How does an antibody grip a surface that mixes charged and nonpolar groups? This site, on a CAP domain-containing protein from a Microthrixaceae bacterium, sets arginines, histidines and serines among small hydrophobic residues on helices and loops. Covering a polar group costs it its water, so a binder must offer a partner in exchange while also fitting the surface's shape.

Target sequence: MKTRAKTLLLVPVLAFLLAGCEGGEFARSIQLTNQYREAHGVHVVLNNATLQAKAQNWAEVLAAEGRLVHSNLAEGAGGGWHALGENLAMASSIDEAQQLFVNSPSHRRTLVSSRYNQVGVGVATRGGRYYVVQVFGG

Starting antibody heavy-chain and light-chain variable domains: VH: EVQLVESGGGLVQPGGSLRLSCEASEIDFSKHGYNWVRQAPGKGLEWVSIINRVGETNYADSVKGRFTISRDNSKNTMYLQMNSLRAEDTAVYYCARRLGVDRFDFWGQGTLVTVSS VL: QSVLTQPPSVSAAPGQKVTISCSGSSSDDDLGDVSWYQQLPGTAPKLLIYDDDKRPSGIPDRFSGSKSGTSATLGITGLQTGDEADYYCGTTDFSTETFVFGGGTKLTVL

Computed backbone of the complex, before any changes:
């Protein structure tokens, strides 16, 4: 009996080897953010698991509602932050979402703020659209 | 320590052109954004232009279309090409290094541009 | 933020404390990150404060910055005659992607 054949070859865990799905999407958002920050002489932000979980939960709320509304920033962010910030976009791709952030004065201010050293990104999809949430902490 | 040295100022007639240079004494020139800031005689500071580390530029409305900022990383030098000069462009022109959105941490000594008929 | 307003002058005696205000005109937003610059007579500007309240290396702690809403303040304690200079605030205008300086404040130490 080959009780593990389906687990080794066909499980969604091996689908993680397509690496470009969920992990690739928030990683791409962080990469683009850090490219922009470095272009403006600001230190990079590092992934924070608590902020990422908060951002992911909120992205799923936004996708379920089909609209953009800011979260309660302190909720789910953990303690010890001197500053928190949040960017939201609905777009057809991660790169388009980033362009929307760059082209918006309030989002751009958050992207390049030297107050932050950590970020969490959430990505959810609905109806062919990405809901991208960035939560910054410092 | 970073040193910035401006050159290329002088007397020019209205409608004329000048090119300013800012040479930086730092090995990391290519890693930073640079700005021009001017100060008319007896007046305050006015931001003029930026070029960031990837070559993206922006300008104050008062100079847009007439001034062009550029950089040559192989020479550690930033430039300001000033065309269609007007009397109100008369100022000391400073170059300044910019970190982030508000941190102009090193300045040159300035070069005087006088636009007079 | 298209305009930053500063008092044209302030004065105080040596050893005293002075504050210099910087006010934005935007009715819908707080000020962005604020920096402060000292310009001694005949010299280039020098950074004193960035990110509202941070001092670069080499700036003594008698210089301080703060921000509340649409207003920022530079504080100088233990005034010295060498502090006599023009002081400028500055901030990024994110709507135009430009930078704006205040009109400047002349500090006289009497």
């Amino acid at each position: 009996m080959k009780t593990r054949a389906k687990t080794l070859l066909l499980v969604p865990v091996l689908a993680f080897l397509l690496a470009g799905c969920e992990g690739g999407e928030f990683a791409r958002s962080i990469q683009l953010t850090n490219q922009y920050r470095e272009a403006h002489g600001v230190h990079v932000v590092l992934n924070n698991a608590t902020l990422q979980a908060k951002a992911q939960n909120w992205a799923e709320v936004l996708a379920a509602e089909g609209r953009l509304v800011h979260s309660n920033l302190a909720e789910g962010a953990g303690g010890g932050w001197h500053a928190l910030g949040e960017n939201l976009a609905m777009a057809s791709s991660i790169d388009e979402a980033q362009q929307l952030f760059v082209n918006s004065p309030s989002h751009r201010r958050t992207l390049v703020s030297s107050r932050y050293n950590q970020v969490g990104v959430g990505v959810a999809t609905r109806g062919g659209r990405y809901y991208v949430v960035q939560v910054f902490g410092g | 320590e970073v040193q910035l040295v401006e050159s290329g100022g002088g007397l020019v007639q209205p409608g004329g052109s000048l090119r300013l240079s800012c040479e930086a004494s730092e090995i990391d020139f290519s890693k930073h954004g640079y700005n021009w800031v001017r100060q008319a005689p007896g007046k305050g500071l006015e931001w003029v232009s930026i070029i960031n580390r990837v070559g993206e530029t922006n300008y104050a409305d008062s100079v847009k279309g007439r001034f062009t900022i550029s950089r040559d990383n192989s020479k550690n030098t930033m430039y300001l090409q000033m065309n269609s000069l007007r009397a109100e462009d008369t100022a000391v022109y400073y170059c300044a290094r910019r970190l982030g959105v508000d941190r102009f941490d090193f300045w040159g000594q300035g070069t005087l541009v006088t636009v007079s008929s | 933020q298209s305009v930053l307003t500063q008092p044209p002058s302030v004065s105080a005696a040596p050893g005293q404390k002075v504050t210099i205000s910087c006010s934005g005109s935007s009715s819908d937003d707080d000020l962005g990150d604020v920096s402060w610059y000292q310009q001694l007579p005949g010299t280039a500007p020098k950074l004193l404060i960035y990110d509202d309240d941070k001092r670069p290396s080499g700036i003594p702690d008698r210089f301080s910055g703060s921000k509340s809403g649409t207003s920022a303040t530079l504080g100088i304690t233990g005034l010295q005659t060498g502090d006599e200079a023009d002081y400028y605030c500055g901030t990024t205008d994110f709507s135009t992607e430009t930078f704006v300086f205040g009109g400047g404040t002349k500090l006289t130490v009497l």

Residues are numbered sequentially along each chain. All structures and binding outcomes here come from a model, and none is measured. Each variant is built on and compared with the reference, the best design so far.

In the starting design, the heavy chain meets target Glu38, Ala39, His40 and Val112. The light chain meets target Pro105, Arg108, Arg109, Ser114 and Arg115.

Variant 1. Does changing heavy-chain glutamate 56 to valine and glycine 100 to asparagine do anything to predicted binding?

Result: Yes, it weakens it, and the reference stays. In the reference, Glu56 in CDR-H2 only grazes target His40, while Gly100 in CDR-H3 makes a backbone-to-backbone hydrogen bond with that histidine. The variant cannot be placed reliably on the target. A side chain at 100 may obstruct the close approach that glycine allows, but the two substitutions are not tested separately.

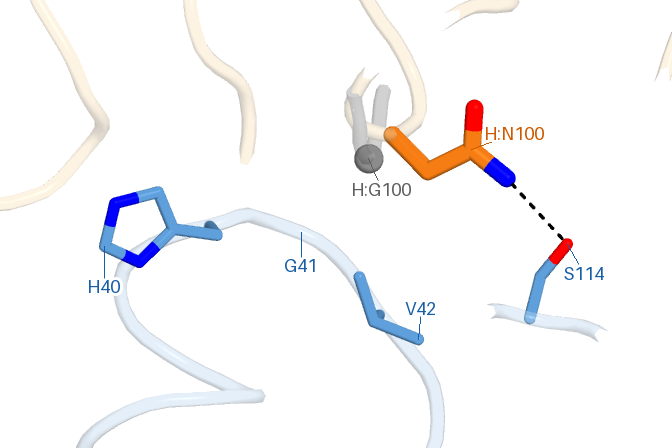
Heavy-chain glycine 100 to asparagine near target His40, Gly41, Val42 and Ser114, with the old residue gray, the new one orange and the target blue. Throughout, dashed lines are the polar contacts of just the one model drawn; only those that persist from model to model count as bonds in the text.

Variant 2. Which label fits heavy-chain asparagine 52 to threonine with arginine 53 to valine: beneficial, detrimental or neutral?

Result: Detrimental to predicted binding, so neither is kept. Both sit in CDR-H2, where Asn52 skims target Ala39 and His40, and Arg53 lies against target Glu38 and Ala39, hydrogen bonding to the Glu38 backbone. The variant's position is uncertain. Valine lacks arginine's reach and side-chain donors, a plausible cost, though threonine may contribute.

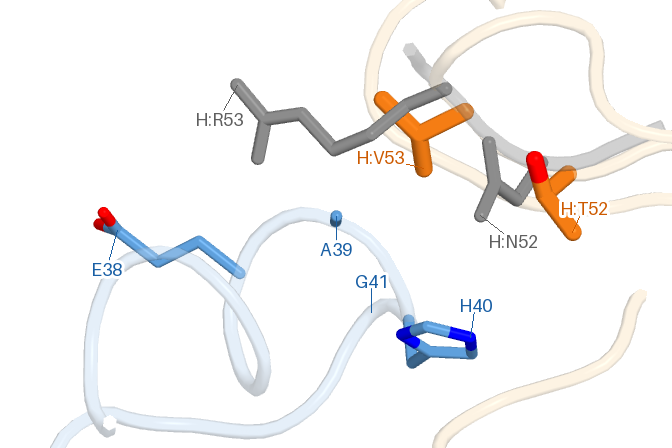
Heavy-chain arginine 53 to valine and asparagine 52 to threonine beside target Glu38, Ala39, His40 and Gly41.

Variant 3. Does heavy-chain arginine 53 to phenylalanine, with light-chain serine 95 to tyrosine, strengthen or weaken the complex?

Result: It weakens the modelled complex greatly and is dropped. No dependable binding arrangement emerges. Phenylalanine cannot replace Arg53's hydrogen bond to target Glu38, and tyrosine adds bulk in CDR-L3 where Ser95 just brushes target Pro105. Both variants that remove Arg53 suffer, suggesting it matters, but each carries a second substitution.

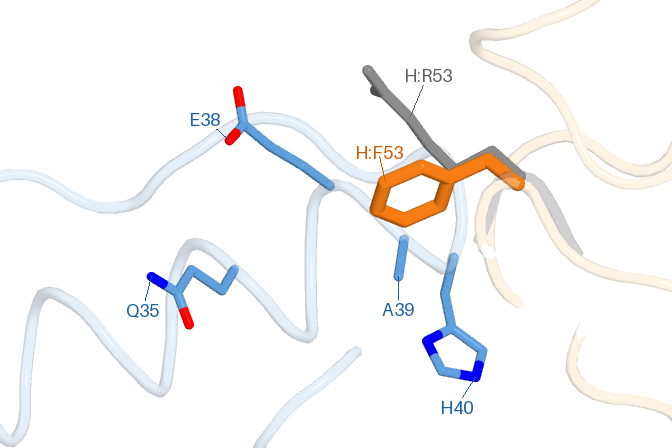
Heavy-chain arginine 53 to phenylalanine, laid onto the reference pose, near target Gln35, Glu38, Ala39 and His40.

Variant 4. Is heavy-chain glycine 55 to asparagine likely to harm binding?

Result: No, it is predicted to be about neutral, and the reference is unchanged. Neither residue at this CDR-H2 position keeps a lasting contact with the target, so the new amide presumably has little to gain or disturb.

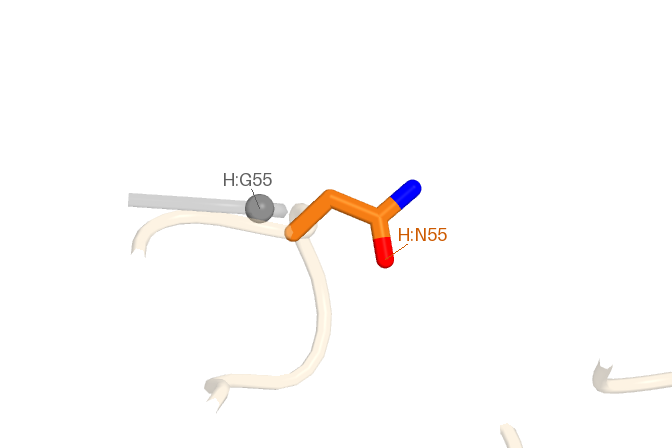
Heavy-chain glycine 55 to asparagine, with no target residue close enough to be drawn.

Variant 5. With heavy-chain valine 101 changed to tyrosine, is binding stronger or weaker?

Result: Stronger in the model, and this becomes the reference. Val101 in CDR-H3 rests on target Val112, while tyrosine covers both Val112 and His40. Its longer, flat side chain seems suited to spanning a hydrophobic residue and a histidine ring.

Other contacts shift. Light-chain Asp33 gains a hydrogen bond to target Ser113 and packing against Arg115, and the backbone hydrogen bond to target Arg109 passes from light-chain Leu31 to Asp30. Heavy-chain Arg53 and Val54 lose packing against target Glu38 and Ala39, respectively.

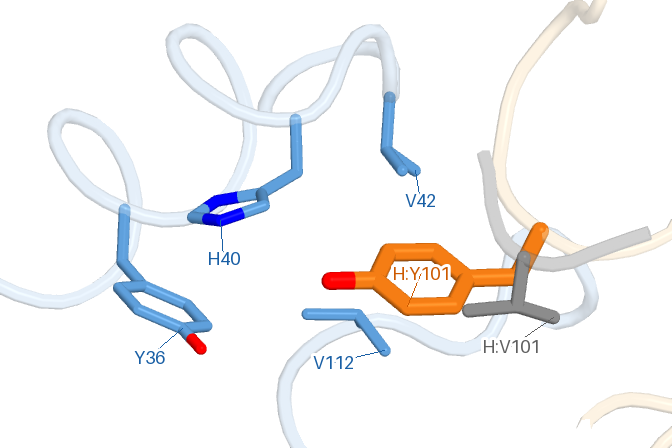
Heavy-chain valine 101 to tyrosine among target Tyr36, His40, Val42 and Val112.

Variant 6. Does heavy-chain tyrosine 101 to methionine affect binding at all?

Result: Yes, predicted binding weakens, and tyrosine stays. Methionine still touches target His40 and Val112, so the partners alone do not explain the decline. CDR-H2 gains contacts with target Glu38 and Ala39, while light-chain Asp33 and Asp51 lose packing against target Arg115 and Ser114. A flexible chain may seat the antibody less well than a rigid ring.

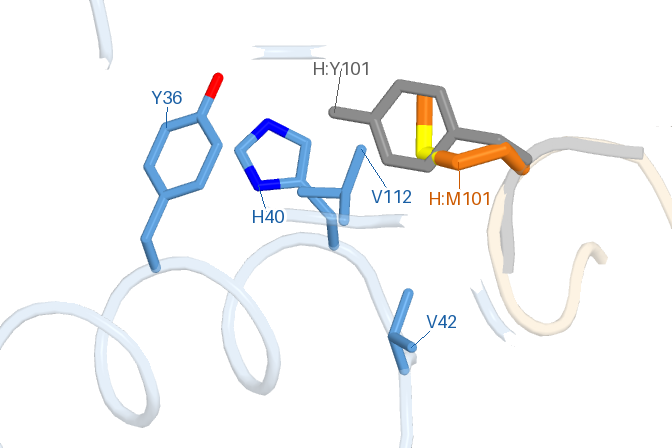
Heavy-chain tyrosine 101 to methionine among target Tyr36, His40, Val42 and Val112.

Variant 7. Is light-chain aspartate 33 to tyrosine beneficial, detrimental or neutral?

Result: Strongly detrimental by prediction, so it is discarded. Asp33 in CDR-L1 hydrogen bonds to target Ser113 and lies against Arg115. With tyrosine, the model finds no trustworthy placement. A small acid probably suits this positively charged loop, whereas a large neutral ring removes the attraction and may crowd it.

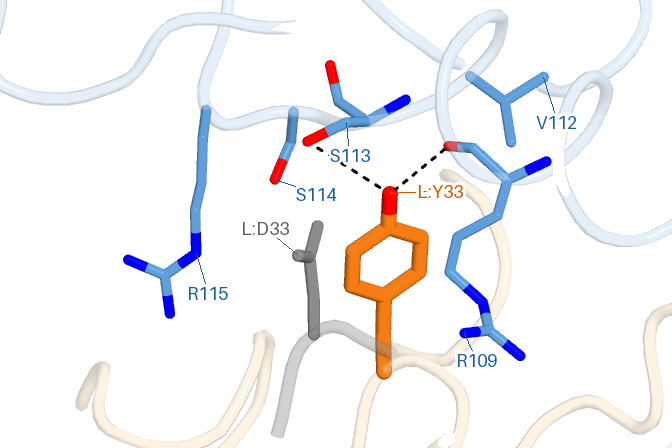
Light-chain aspartate 33 to tyrosine near target Arg109, Val112, Ser113, Ser114 and Arg115.

Variant 8. Do light-chain aspartate 33 to leucine and glutamate 97 to phenylalanine together strengthen or weaken the complex?

Result: They weaken the predicted complex sharply, and both acids stay. Leucine cannot reproduce Asp33's hydrogen bond to target Ser113, and phenylalanine cannot form the salt bridge that Glu97, in CDR-L3, makes with target Arg108. The variant has no well-defined pose. Removing negative charge opposite arginines is a likely cause, though each substitution's share is unknown.

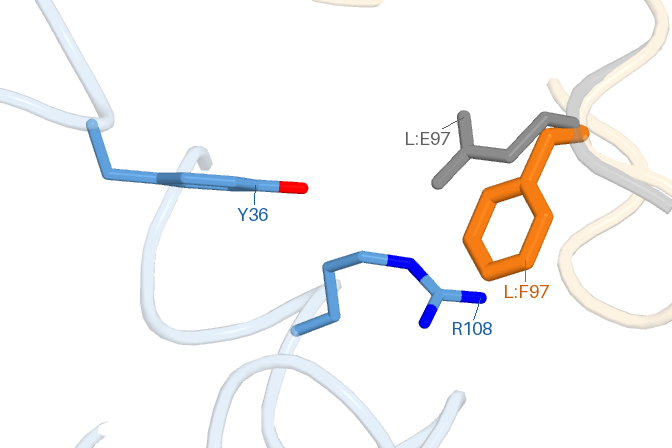
Light-chain glutamate 97 to phenylalanine, laid onto the reference pose, near target Tyr36 and Arg108.

Variant 9. Is heavy-chain tyrosine 101 to isoleucine likely to be harmful?

Result: Yes, the model finds it very harmful, and the reference holds. Like valine, isoleucine reaches target Val112 but misses His40. Several starting heavy-chain contacts return, including Gly100's hydrogen bond to target His40, but light-chain Asp33 and Asp51 lose contacts along target Ser113 to Arg115. A short, branched side chain apparently cannot stand in for the ring.

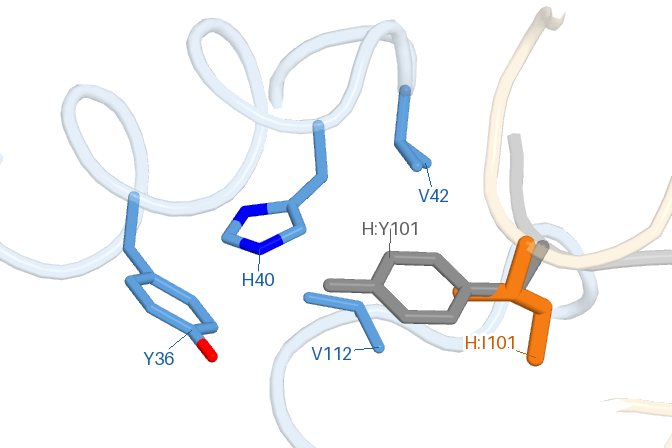
Heavy-chain tyrosine 101 to isoleucine among target Tyr36, His40, Val42 and Val112.

Variant 10. Which word describes binding after light-chain aspartate 30 to glutamate and aspartate 52 to glutamine: stronger or weaker?

Result: Weaker, as computed, and neither carries forward. In CDR-L1, Asp30's backbone hydrogen bond to target Arg109 disappears, with glutamate only skirting Arg109 and Arg115. In CDR-L2, neutral glutamine gives up Asp52's salt bridge to target Arg115. Light-chain Asp33 also stops packing against that arginine. The lost charge pair is a reasonable suspect, but it is not isolated.

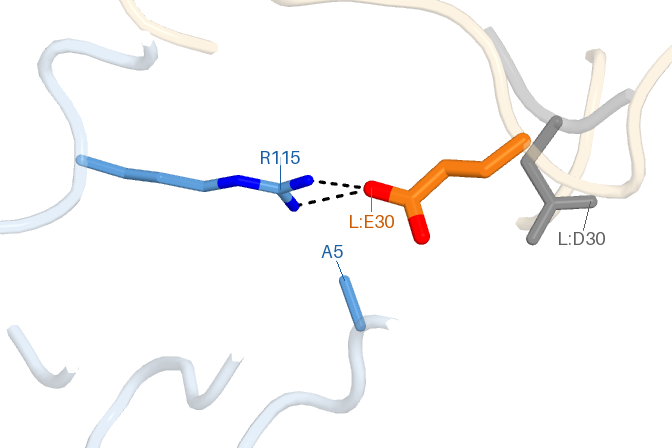
Light-chain aspartate 30 to glutamate, with the old binder laid onto the new pose, near target Ala5 and Arg115.

Variant 11. Does light-chain aspartate 30 to valine make any difference to binding?

Result: Yes, it greatly strengthens predicted binding and gives a new reference. Asp30 bonds to target Arg109 through its backbone, which does not require a carboxylate. Valine instead settles against target Pro105, and light-chain Asp28 supplies a backbone bond to Arg109. Heavy-chain Glu56 gains a hydrogen bond to target His40, and light-chain Asp52 gains packing against target Arg115. A compact nonpolar group probably suits the proline ring and costs less to bury than an acid.

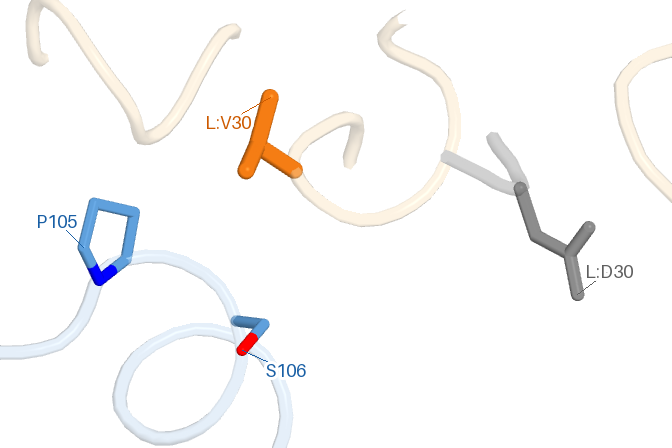
Light-chain aspartate 30 to valine, with the old binder laid onto the new pose, beside target Pro105 and Ser106.

Variant 12. What label suits heavy-chain tyrosine 101 to tryptophan: beneficial, detrimental or neutral?

Result: Highly detrimental in the model, so tyrosine remains. In the current reference, Tyr101 touches target Val42 as well as His40 and Val112. Tryptophan loses Val42, while the bond from heavy-chain Glu56 to target His40 and the packing of light-chain Asp52 against target Arg115 also go. Aromatic character is evidently insufficient, and the wider ring system may fit poorly.

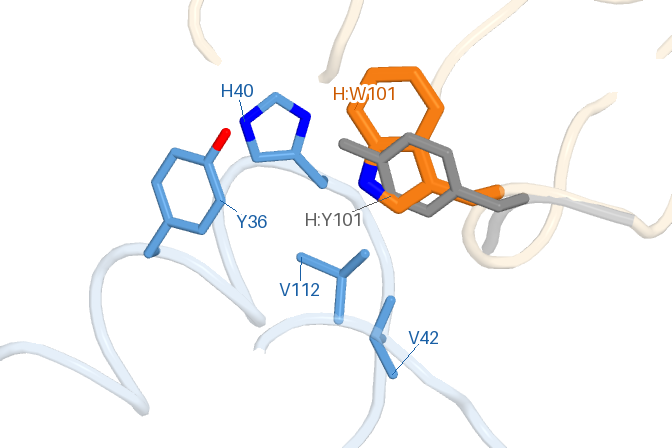
Heavy-chain tyrosine 101 to tryptophan among target Tyr36, His40, Val42 and Val112.

Variant 13. Does heavy-chain valine 54 to isoleucine, with light-chain aspartate 29 to serine, strengthen or weaken the complex?

Result: It strengthens the computed complex, and both enter the reference. Ile54 keeps valine's contact with target Ala39 and offers slightly more nonpolar surface. In CDR-L1, Ser29 has no persistent target contact, and the backbone bonds from Asp29 and Asp28 to target Arg109 vanish. Light-chain Val30, however, now also lies against target Ser106 and Arg109. Better packing may outweigh the lost bonds, but neither substitution can be credited alone.

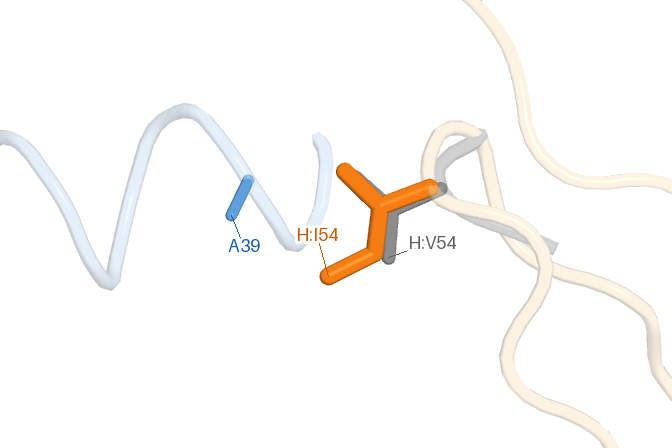
Heavy-chain valine 54 to isoleucine beside target Ala39.

Variant 14. Is heavy-chain tyrosine 101 to valine, with light-chain aspartate 52 to asparagine, likely to hurt binding?

Result: Yes, a large loss is predicted, and the reference stands. Valine retains target Val112 but gives up His40 and Val42. Asparagine resembles aspartate in shape but lacks its charge, and scarcely meets target Arg115. Light-chain Asp33 gains a salt bridge to that arginine, but heavy-chain Glu56 loses its bond to target His40 and light-chain Asp53 leaves target His82. The outcome agrees with tyrosine's earlier advantage over valine, leaving the separate cost of asparagine unknown.

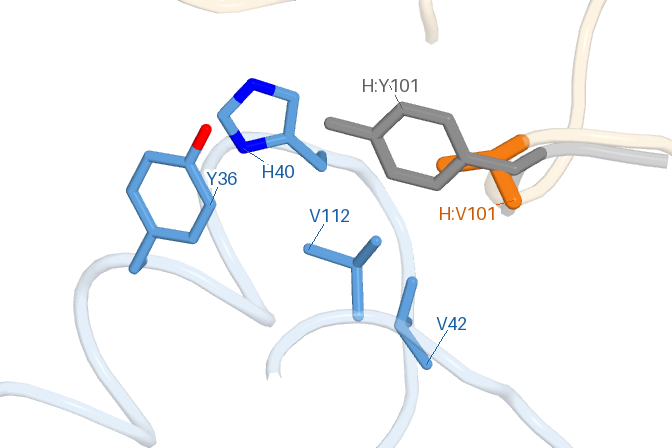
Heavy-chain tyrosine 101 to valine among target Tyr36, His40, Val42 and Val112.

The best design overall is variant 13, with a confidently modelled interface and far better predicted binding than the start. It carries heavy-chain valine 54 to isoleucine and valine 101 to tyrosine, and light-chain aspartate 29 to serine and aspartate 30 to valine.

Final sequences: VH: EVQLVESGGGLVQPGGSLRLSCEASEIDFSKHGYNWVRQAPGKGLEWVSIINRIGETNYADSVKGRFTISRDNSKNTMYLQMNSLRAEDTAVYYCARRLGYDRFDFWGQGTLVTVSS VL: QSVLTQPPSVSAAPGQKVTISCSGSSSDSVLGDVSWYQQLPGTAPKLLIYDDDKRPSGIPDRFSGSKSGTSATLGITGLQTGDEADYYCGTTDFSTETFVFGGGTKLTVL

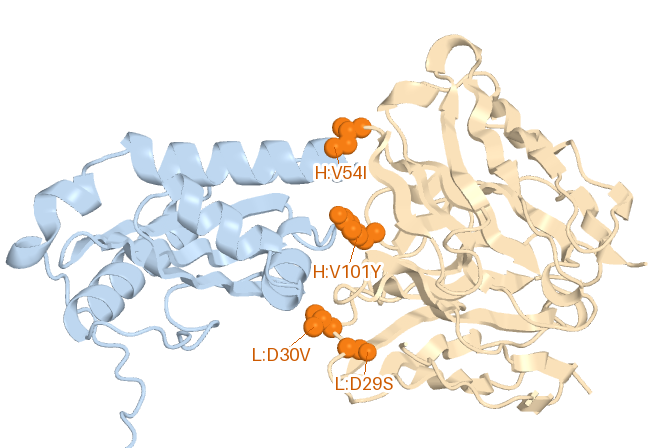
The whole final complex, with the target pale blue, the binder pale orange and the side chains that differ from the start as orange spheres.

The predictions favor closely fitted packing combined with well-placed acids. The clearest preferences are tyrosine at heavy-chain 101, across target His40, Val42 and Val112, and a compact hydrophobic valine at light-chain 30, against target Pro105, Ser106 and Arg109. Light-chain Phe94, never varied, covers target Pro105, Arg108, Arg109 and Val112.

They also favor keeping small, acidic Asp33 in the light chain by target Ser113 and Arg115. Evidence from paired substitutions supports light-chain Asp52 and Glu97 opposite target Arg115 and Arg108, heavy-chain Arg53 as a donor to the target Glu38 backbone, and heavy-chain Glu56 and Gly100 near target His40 and Gly41. Untested light-chain Asp51 and Asp53 add polar contacts with target Ser114, His82 and Arg115.

The modelled outcomes argue against branched, flexible or oversized replacements for heavy-chain Tyr101, against a bulky ring at light-chain 33, and against neutralizing acids whose side chains pair with the target's arginines.